# Designing a minibinder for a FERM domain-containing protein

Target, a FERM domain-containing protein: MPNVLKVYLENGQTKAFRFESSTTVKDIVLTLQEKLSIRSIAHFALVLEEQYNLAKIHLLHEEELIAQVVQKRDSHDYRCLFRVCFVPRDPLDLLQEDPVAFEYLYLQVTLGLGEIMV

Starting binder: SLRKRLLRALKVLFDALMNNASDEDLEDALSDFEKAKDDFFSSKDGFPISKDSPFFKRYPKEAKEQNETFYRNILVFEEVAREELERRRRARQ

Computed backbone of the complex, before any changes:
């Protein structure tokens, strides 16, 4: 479907977003914040993961236009992930003030350990 | 395996933190996690992206960066547990 971005979450869910020519990466992140009840988006980012090299990740900048991100790339070559990318200097703040973000970091690390195959 | 042991210890520690476990249970979970973490990362390929993997061979810089980020993210759980235990100790004063 044209103008739909699929975003994969570390909790196993997939969210689909219709977008317009003016929709930014930040617009998607803010919509995800609302849907997931995340207290702060400061810890999260959208990243592109290469389908051929599952550990290769490209961080998307907040001001980038979704239409341009998807236009430059074949949708079969990448997945868009919503991940914890920024941990505060005092990490207890993450647990105390944003336990959803803390749980996502746990899932992210757990998948990293469990998905390294022989 | 060391990877499996670290996974289990991480789950116990995470559950202890999220469920506000007793000081004793949190201390035990942290101690087990620290031992599992130290054993895993001191092993020959103590990172989730093995040096023998196709990804590491093709993109060694990116693999090293992701392994380092993973290590730093693992340390978050250890540091959170230590700081929470210290917070509890100070609150008893």
């Amino acid at each position: 479907m044209p103008n739909v971005l699929k975003v994969y979450l570390e909790n196993g869910q997939t969210k689909a977003f219709r977008f317009e020519s003016s929709t930014t990466v930040k617009d998607i992140v803010l919509t995800l914040q609302e849907k997931l009840s995340i207290r702060s988006i400061a810890h999260f980012a959208l990243v592109l993961e290469e389908q051929y090299n599952l550990a290769k990740i490209h961080l998307l900048h907040e001001e980038e236009l979704i239409a341009q991100v998807v236009q430059k790339r074949d949708s079969h070559d990448y997945r868009c992930l919503f991940r914890v990318c920024f941990v505060p200097r005092d990490p207890l703040d993450l647990l105390q003030e944003d336990p959803v973000a803390f749980e996502y970091l746990y899932l992210q690390v757990t998948l990293g350990l469990g998905e390294i195959m022989v | 395996s060391l990877r499996k042991r670290l996974l289990r210890a991480l789950k116990v520690l995470f559950d202890a933190l999220m469920n506000n476990a007793s000081d004793e249970d949190l201390e035990d979970a942290l101690s087990d996690f620290e031992k599992a973490k130290d054993d895993f990362f001191s092993s020959k390929d103590g990172f989730p992206i093995s040096k023998d993997s196709p990804f590491f061979k093709r993109y060694p810089k990116e693999a090293k960066e992701q392994n380092e980020t993973f290590y730093r993210n693992i340390l978050v759980f250890e540091e959170v547990a230590r700081e929470e235990l210290e917070r509890r100790r100070r609150a008893r004063q």

All structures and binding changes here are computer predictions, not experimental observations.

## The binder's helices and the target's hydrophobic surface

Problem: The baseline, meaning the best design so far, is initially the starting binder. We change its phenylalanine 77 to methionine and glutamate 83 to glycine. In helix 4, Phe77 rests against target Phe102, Leu105, Tyr106 and Val109, while Glu83 touches target Leu92 near the like-charged Asp90. Is this mutant predicted to at least equal the baseline?

Solution: Yes, it roughly matches it, and the baseline stays. Met77 keeps only Phe102 and Tyr106, and Gly83 hardly reaches Leu92. Relief from charge repulsion may offset the lost packing.

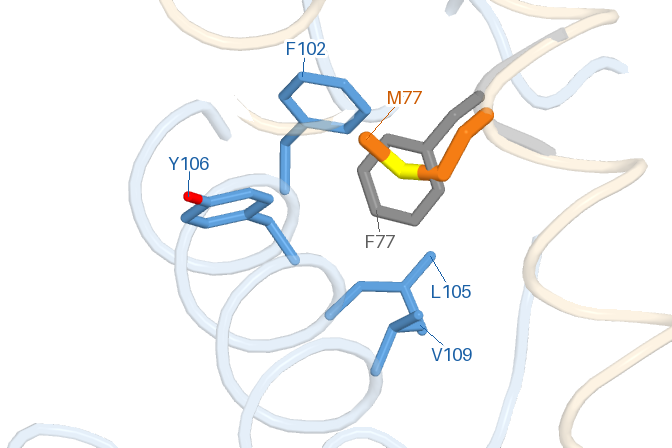
Phenylalanine 77 to methionine beside Phe102, Leu105, Tyr106 and Val109, with the old side chain gray, the new one orange and target residues blue. The close-ups each come from a single predicted structure, whose polar contacts are dashed; the text counts only contacts that most of the models share.

Problem: In binder helix 1, we change leucine 7 to phenylalanine and leucine 17 to glycine. Leu7 contacts target Thr110 and Leu113; Leu17 contacts target Leu95 and Phe102. Are these mutations likely to harm binding?

Solution: Yes, predicted binding is far worse, with no reliable placement of the binder. Glycine removes a hydrophobic side chain and tends to destabilize helices, while the new ring may crowd its neighbours. Either could be responsible.

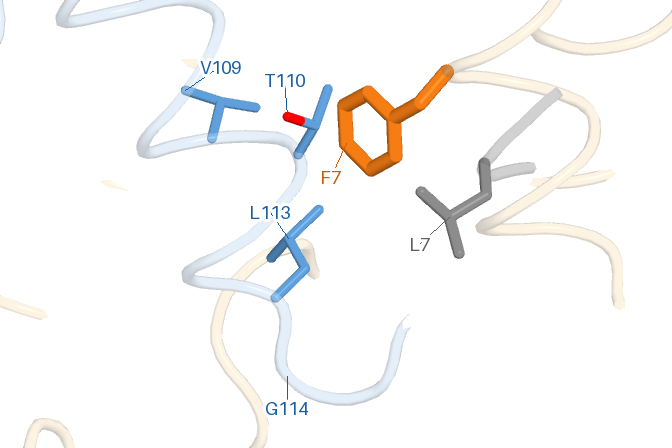
Leucine 7 to phenylalanine near target Thr110 and Leu113.

Problem: We change binder phenylalanine 14 to isoleucine and arginine 72 to histidine. Phe14, in helix 1, lies against target Phe102, Glu103 and Tyr106; Arg72 has no lasting target contact. Claim: this mutant is predicted to outperform the baseline. Agree or disagree?

Solution: Disagree; it fares far worse and yields no dependable model of the complex. Position 14 is the likelier cause, since branched isoleucine cannot copy a flat ring's fit against aromatic neighbours.

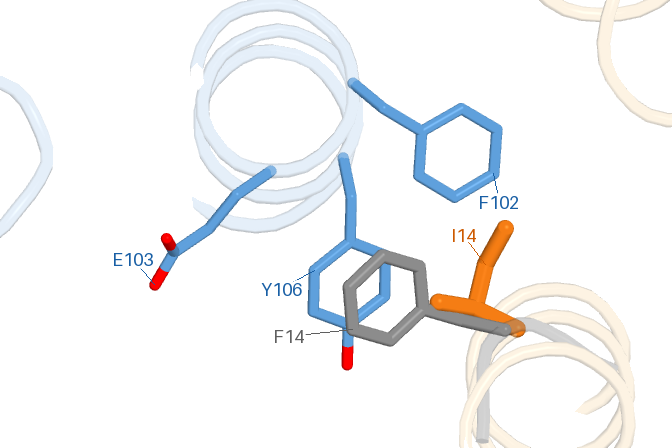
Phenylalanine 14 to isoleucine beside target Phe102, Glu103 and Tyr106.

## Around target Ala55, Asp90 and Leu113

Problem: We change binder leucine 6 to asparagine and isoleucine 49 to methionine. Leu6, in helix 1, contacts target Leu113, and loop residue Ile49 grazes target Ala55. What is the predicted consequence for binding?

Solution: Essentially none. Polar Asn6 almost loses Leu113, while flexible Met49 settles against Ala55, so a loss and a gain may cancel.

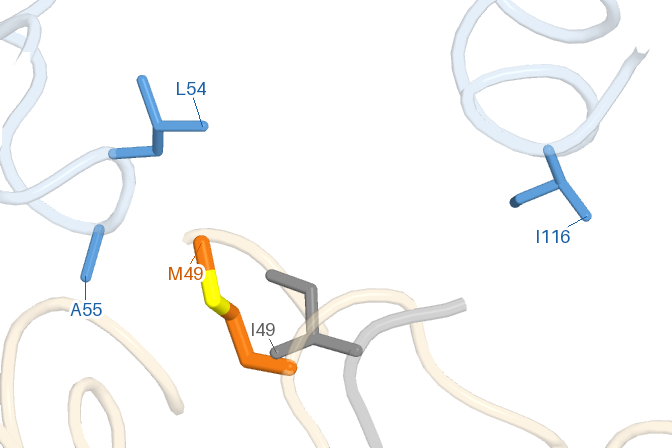
Isoleucine 49 to methionine near target Leu54, Ala55 and Ile116.

Problem: We change binder leucine 7 to glutamate and phenylalanine 55 to tyrosine. Leu7 touches target Thr110 and Leu113; Phe55, in helix 3, touches target Ala55 and Lys56. Is this a predicted upgrade?

Solution: No, it is a sideways move. Glu7 retains only Thr110. Tyr55 contacts Asn53, Ala55 and Met117 and hydrogen-bonds to the Ala55 backbone, perhaps making up for the lost hydrophobic contact.

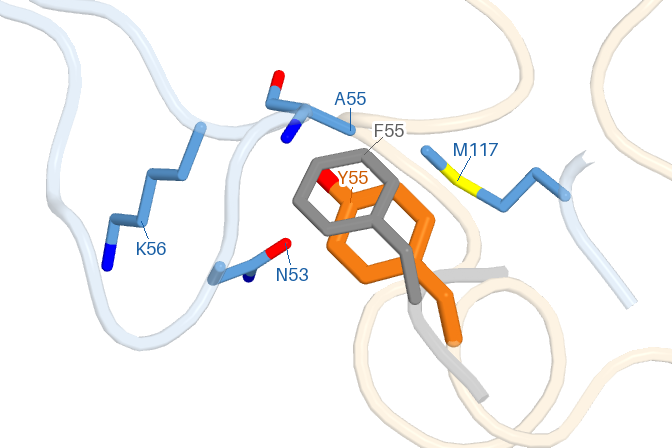
Phenylalanine 55 to tyrosine among target Asn53, Ala55, Lys56 and Met117.

Problem: We change binder leucine 6 to phenylalanine and glutamate 83 to arginine. Leu6 meets target Leu113, and Glu83 sits against target Leu92, close to Asp90. Does predicted binding reach the baseline's level?

Solution: Yes, and surpasses it, so this mutant becomes the baseline. Phe6 still contacts Leu113, and Arg83 keeps Leu92 while forming a salt bridge with Asp90. Turning repulsion into attraction is the clearest explanation, though the larger ring may also help.

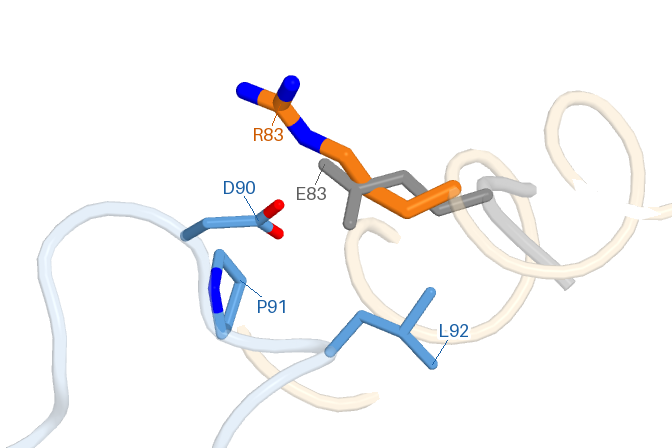
Glutamate 83 to arginine beside target Asp90, Pro91 and Leu92.

Problem: We change binder lysine 11 to arginine and glutamine 66 to arginine. Lys11 only brushes target Tyr106. Gln66, in helix 4, touches target Ala55 and hydrogen-bonds to its backbone. Is harm to binding likely?

Solution: No, the prediction is neutral, and neither mutation is kept. Arg11 rests on Tyr106. Arg66 gives up the hydrogen bond but contacts Ala55 and Ile57 and forms a salt bridge with Glu49. These additions bring no evident net gain.

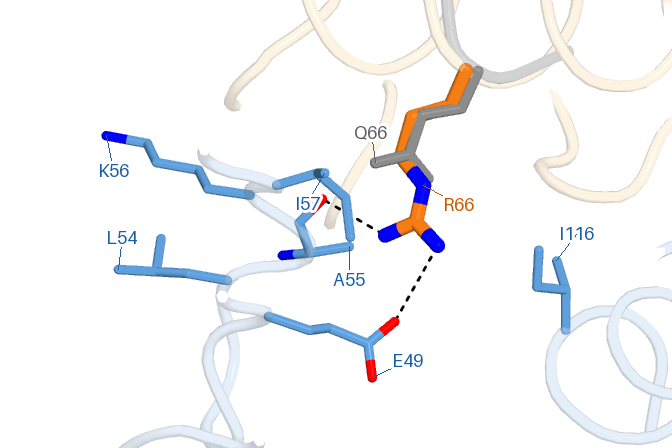
Glutamine 66 to arginine near target Glu49, Ala55 and Ile57.

## The target's helical face and neighbouring loops

Problem: In binder helix 4, we change phenylalanine 70 to leucine and valine 80 to alanine. Phe70 covers target Val109, Gly112 and Leu113; Val80 meets target Pro91, Leu92, Leu95 and Phe102. Claim: predicted binding improves. Agree or disagree?

Solution: Disagree; it is about equal. Leu70 preserves the ring's contacts, while Ala80 keeps only Pro91 and Phe102. Both positions seem to tolerate smaller hydrophobic side chains.

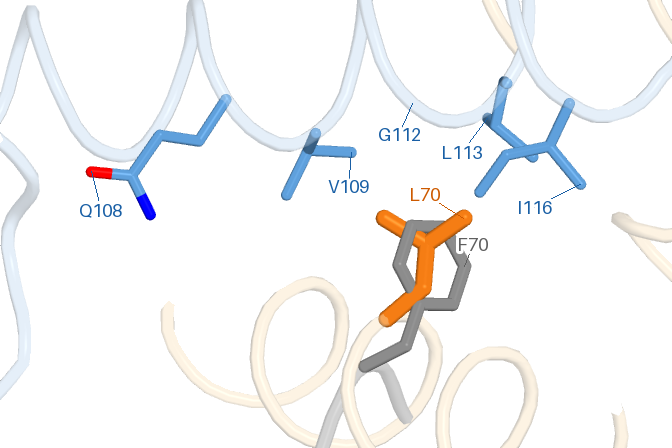
Phenylalanine 70 to leucine beside target Val109, Gly112 and Leu113.

Problem: We change binder arginine 3 to tryptophan and phenylalanine 14 to valine. Arg3 hydrogen-bonds to the backbone of target Leu113, and Phe14 contacts target Phe102, Glu103 and Tyr106. What happens to predicted binding?

Solution: It becomes weaker. Trp3 trades the hydrogen bond for contact with Met117, and Val14 reaches only Tyr106. Binder Phe6, Leu7 and Phe40 also lose Leu113, suggesting that either mutation, or both, loosens helix 1's seating.

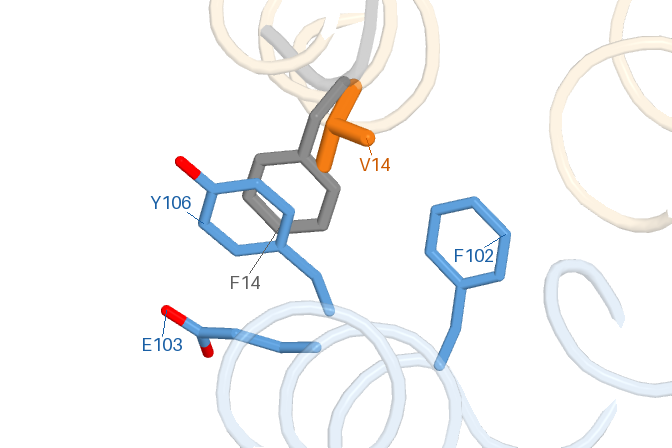
Phenylalanine 14 to valine near target Phe102, Glu103 and Tyr106.

Problem: We change binder phenylalanine 55 to tyrosine and glutamine 66 to arginine. Phe55 currently touches target Asn53 and Ala55, and Gln66 contacts Ala55 and hydrogen-bonds to its backbone. Is this an upgrade in predicted binding?

Solution: Yes, and it becomes the baseline. Tyr55 contacts Asn53, Met117 and Val118. Arg66 forms a salt bridge with Glu49, hydrogen-bonds to the Leu54 backbone and lies against Ala55 and Ile57. Each mutation appeared earlier in a neutral mutant, so the gain may depend on their pairing, or their earlier partners may have masked it.

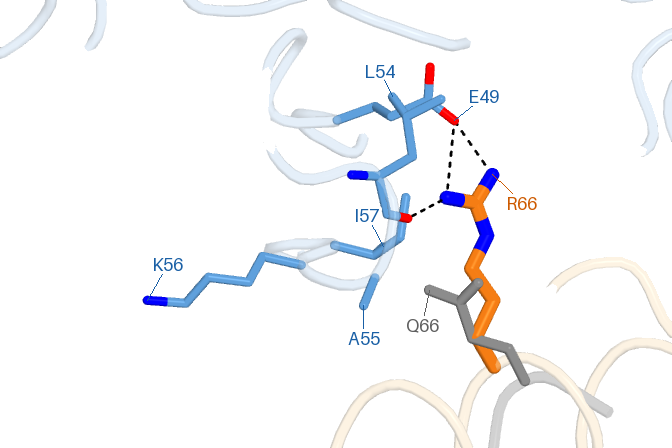
Glutamine 66 to arginine among target Glu49, Leu54, Ala55 and Ile57.

## Around target Phe102

Problem: We change binder phenylalanine 14 to tyrosine and leucine 17 to tyrosine. Phe14 meets target Phe102, Glu103 and Tyr106; Leu17 meets target Leu95 and Phe102. Is the mutant predicted to hold level with the baseline or better?

Solution: No, it falls far short. Tyr14 loses Glu103, Tyr17 keeps both partners, and binder Val80 loses Leu95. These modest shifts hardly explain the drop, but added bulk and hydroxyl groups may suit this hydrophobic patch poorly.

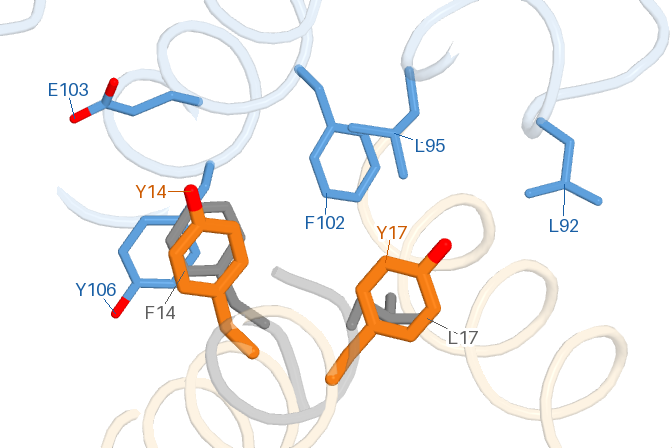
Phenylalanine 14 to tyrosine and leucine 17 to tyrosine near target Leu95, Phe102, Glu103 and Tyr106.

Problem: We change binder phenylalanine 14 to tyrosine and arginine 83 to glutamate. Phe14 contacts target Phe102, Glu103 and Tyr106, while Arg83 pairs with target Asp90 and touches Leu92. Is this likely to be harmful?

Solution: Yes, predicted binding weakens. Tyr14 keeps the same partners, but Glu83 puts a negative charge back beside Asp90. Repulsion is a plausible cause, although the tyrosine may contribute. The previous mutant's steeper drop suggests that Tyr17 carried a cost of its own.

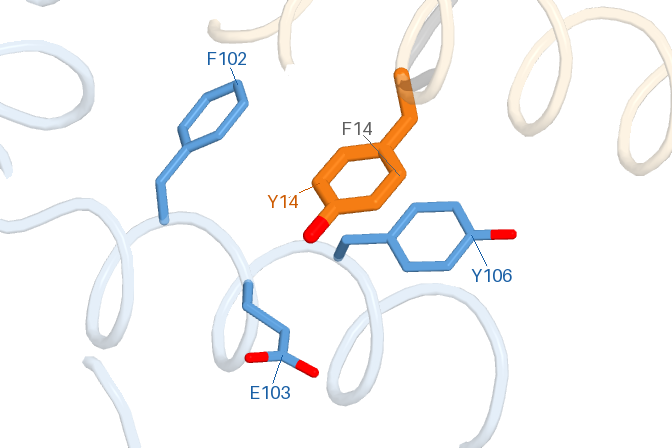
Phenylalanine 14 to tyrosine beside target Phe102, Glu103 and Tyr106.

Problem: We change binder phenylalanine 14 to leucine and valine 80 to leucine. Both touch target Phe102; Phe14 also meets Glu103 and Tyr106, and Val80 meets Pro91, Leu92 and Leu95. Claim: this is a better predicted binder. Agree or disagree?

Solution: Disagree; it is far worse, with no trustworthy bound arrangement. Losing the ring at 14 probably hurts, and leucine may overfill the space at 80, where alanine was tolerated.

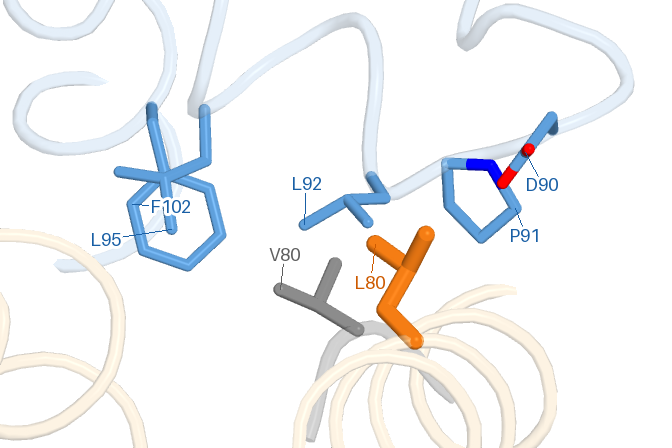
Valine 80 to leucine, laid onto the earlier design's pose, near target Pro91, Leu92, Leu95 and Phe102.

## Along binder helix 4

Problem: We change binder phenylalanine 70 to arginine and alanine 81 to glycine. Phe70 lies over target Val109, Gly112 and Leu113; Ala81 makes no consistent target contact. How does predicted binding respond?

Solution: It is about unchanged. Arg70 touches Gly112 and Leu113 and hydrogen-bonds to the backbones of Val109 and Gly112, apparently substituting for the ring's packing. Gly81 remains out of steady contact.

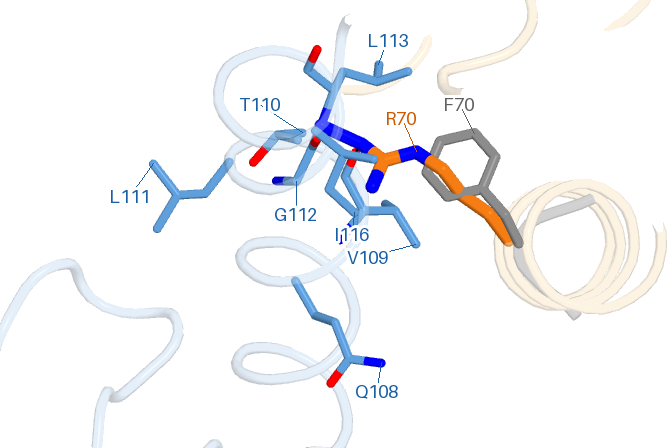
Phenylalanine 70 to arginine beside target Val109, Gly112 and Leu113.

Problem: We change binder serine 53 to leucine and glutamate 84 to glutamine. Loop residue Ser53 contacts target Val118, while Glu84 skims target Leu92 and Gln96. Do we get a predicted upgrade?

Solution: No, it is a downgrade. Leu53 scarcely reaches Val118, and Gln84 settles on Leu92. The contacts do not readily explain this; the loop may prefer a small polar residue.

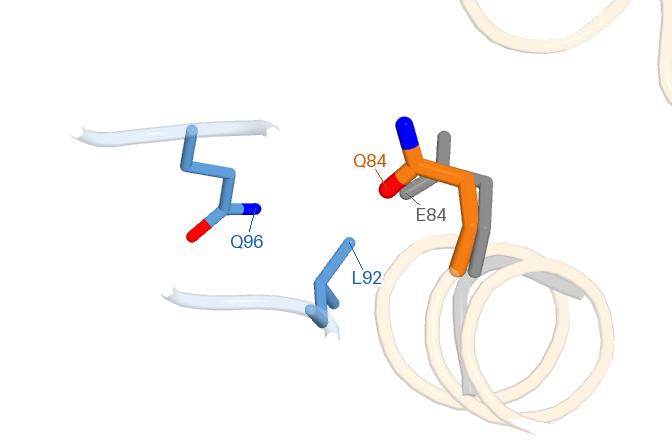
Glutamate 84 to glutamine near target Leu92 and Gln96.

## Target Tyr106 and the Glu49 region

Problem: We change binder leucine 10 to glutamate and arginine 66 to tyrosine. Leu10, in helix 1, rests on target Tyr106. Arg66 pairs with target Glu49, hydrogen-bonds to the Leu54 backbone and touches Ala55 and Ile57. Is predicted binding at least as good as the baseline's?

Solution: No, it is far poorer, and the binder's placement becomes uncertain. Glutamate may bury a charge among hydrophobic groups, and tyrosine cannot form the salt bridge. Their shares of the loss are unknown.

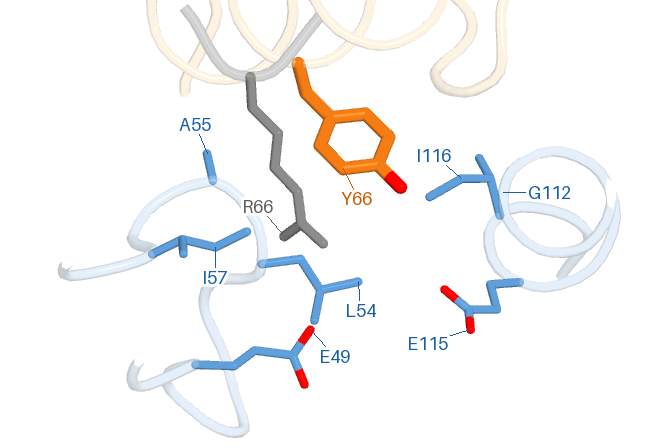
Arginine 66 to tyrosine near target Glu49, Leu54, Ala55 and Ile57.

Problem: We change binder leucine 10 to tryptophan and isoleucine 49 to valine. Leu10 touches target Tyr106, and Ile49 touches target Ala55. Should we expect harm to binding?

Solution: Yes, it is predicted to weaken. Trp10 keeps Tyr106, adds Val109 and hydrogen-bonds to Thr110, but Val49 loses steady contact. Binder Phe40 also loses Leu113, and binder Glu62 loses Ala55. The bulky ring may gain contacts at its neighbours' expense, or the shorter valine may be the cause.

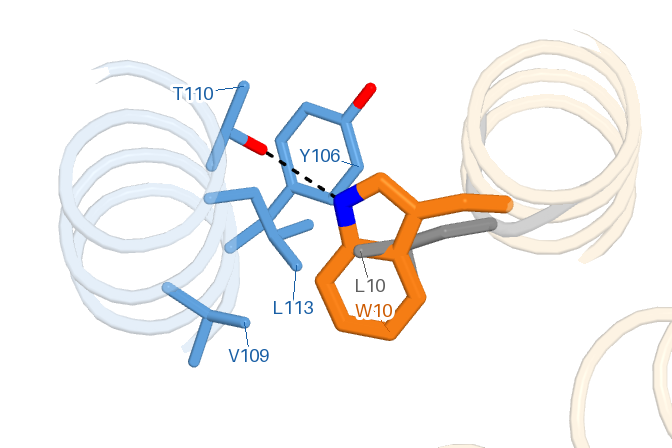
Leucine 10 to tryptophan among target Tyr106, Val109 and Thr110.

Problem: We change binder tyrosine 55 to phenylalanine and valine 80 to alanine. Tyr55 contacts target Asn53, Met117 and Val118; Val80 contacts target Pro91, Leu92, Leu95 and Phe102. Claim: this mutant beats the baseline in predicted binding. Agree or disagree?

Solution: Disagree; it is about equal, and the baseline stays. Phe55 touches Asn53 and Leu54, and Ala80 retains Pro91 and Phe102. The hydroxyl seems dispensable, hinting that Arg66 supplied more of their shared gain.

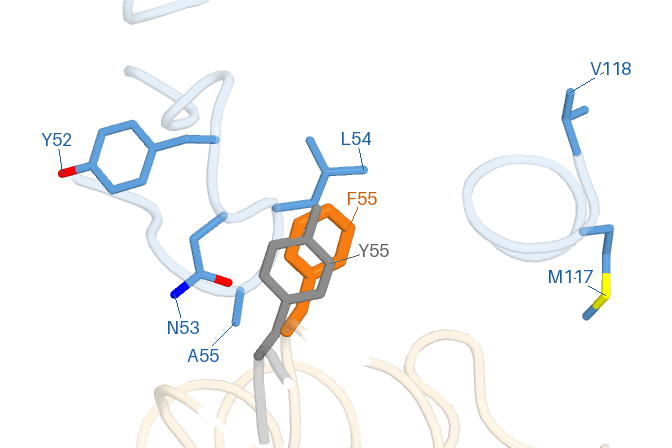
Tyrosine 55 to phenylalanine near target Asn53, Leu54, Met117 and Val118.

## What the target wants from a binder

The best design carries leucine 6 to phenylalanine, phenylalanine 55 to tyrosine, glutamine 66 to arginine and glutamate 83 to arginine. It is predicted to bind far better than the start, with a confidently modelled interface.

Best binder: SLRKRFLRALKVLFDALMNNASDEDLEDALSDFEKAKDDFFSSKDGFPISKDSPYFKRYPKEAKERNETFYRNILVFEEVARRELERRRRARQ

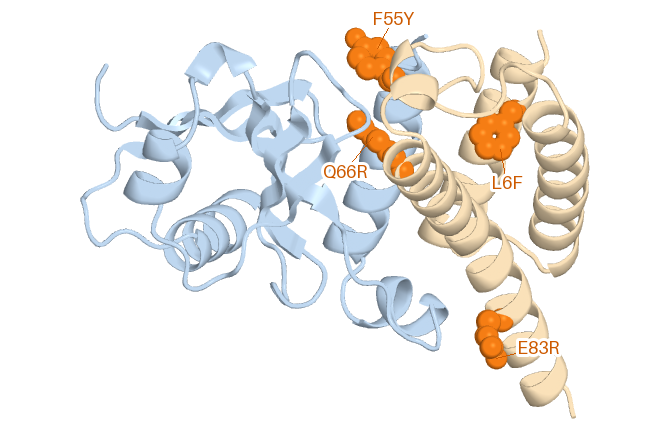
The whole final complex, with the target pale blue, the binder pale orange and side chains that differ from the start as orange spheres.

The predictions favor a closely fitted hydrophobic centre, with binder Leu10, Phe14 and Leu17 against target Leu95, Phe102 and Tyr106, supported by binder Phe77 and Val80. Every mutant replacing Leu10, Phe14 or Leu17 fares worse, though each also carries a second mutation. Binder Phe6, Leu7 and Phe40 cover target Leu113.

On the flanks, the predictions favor arginine at binder positions 66 and 83, facing target Glu49 and Asp90. There is more freedom elsewhere: binder position 55 accepts phenylalanine or tyrosine, 70 accepts phenylalanine, leucine or arginine, and 80 accepts valine or alanine.

The predictions argue against a negative charge at binder position 10 or 83, glycine at 17, extra bulk at 10, 17 or 80, and replacing the phenylalanine at 14.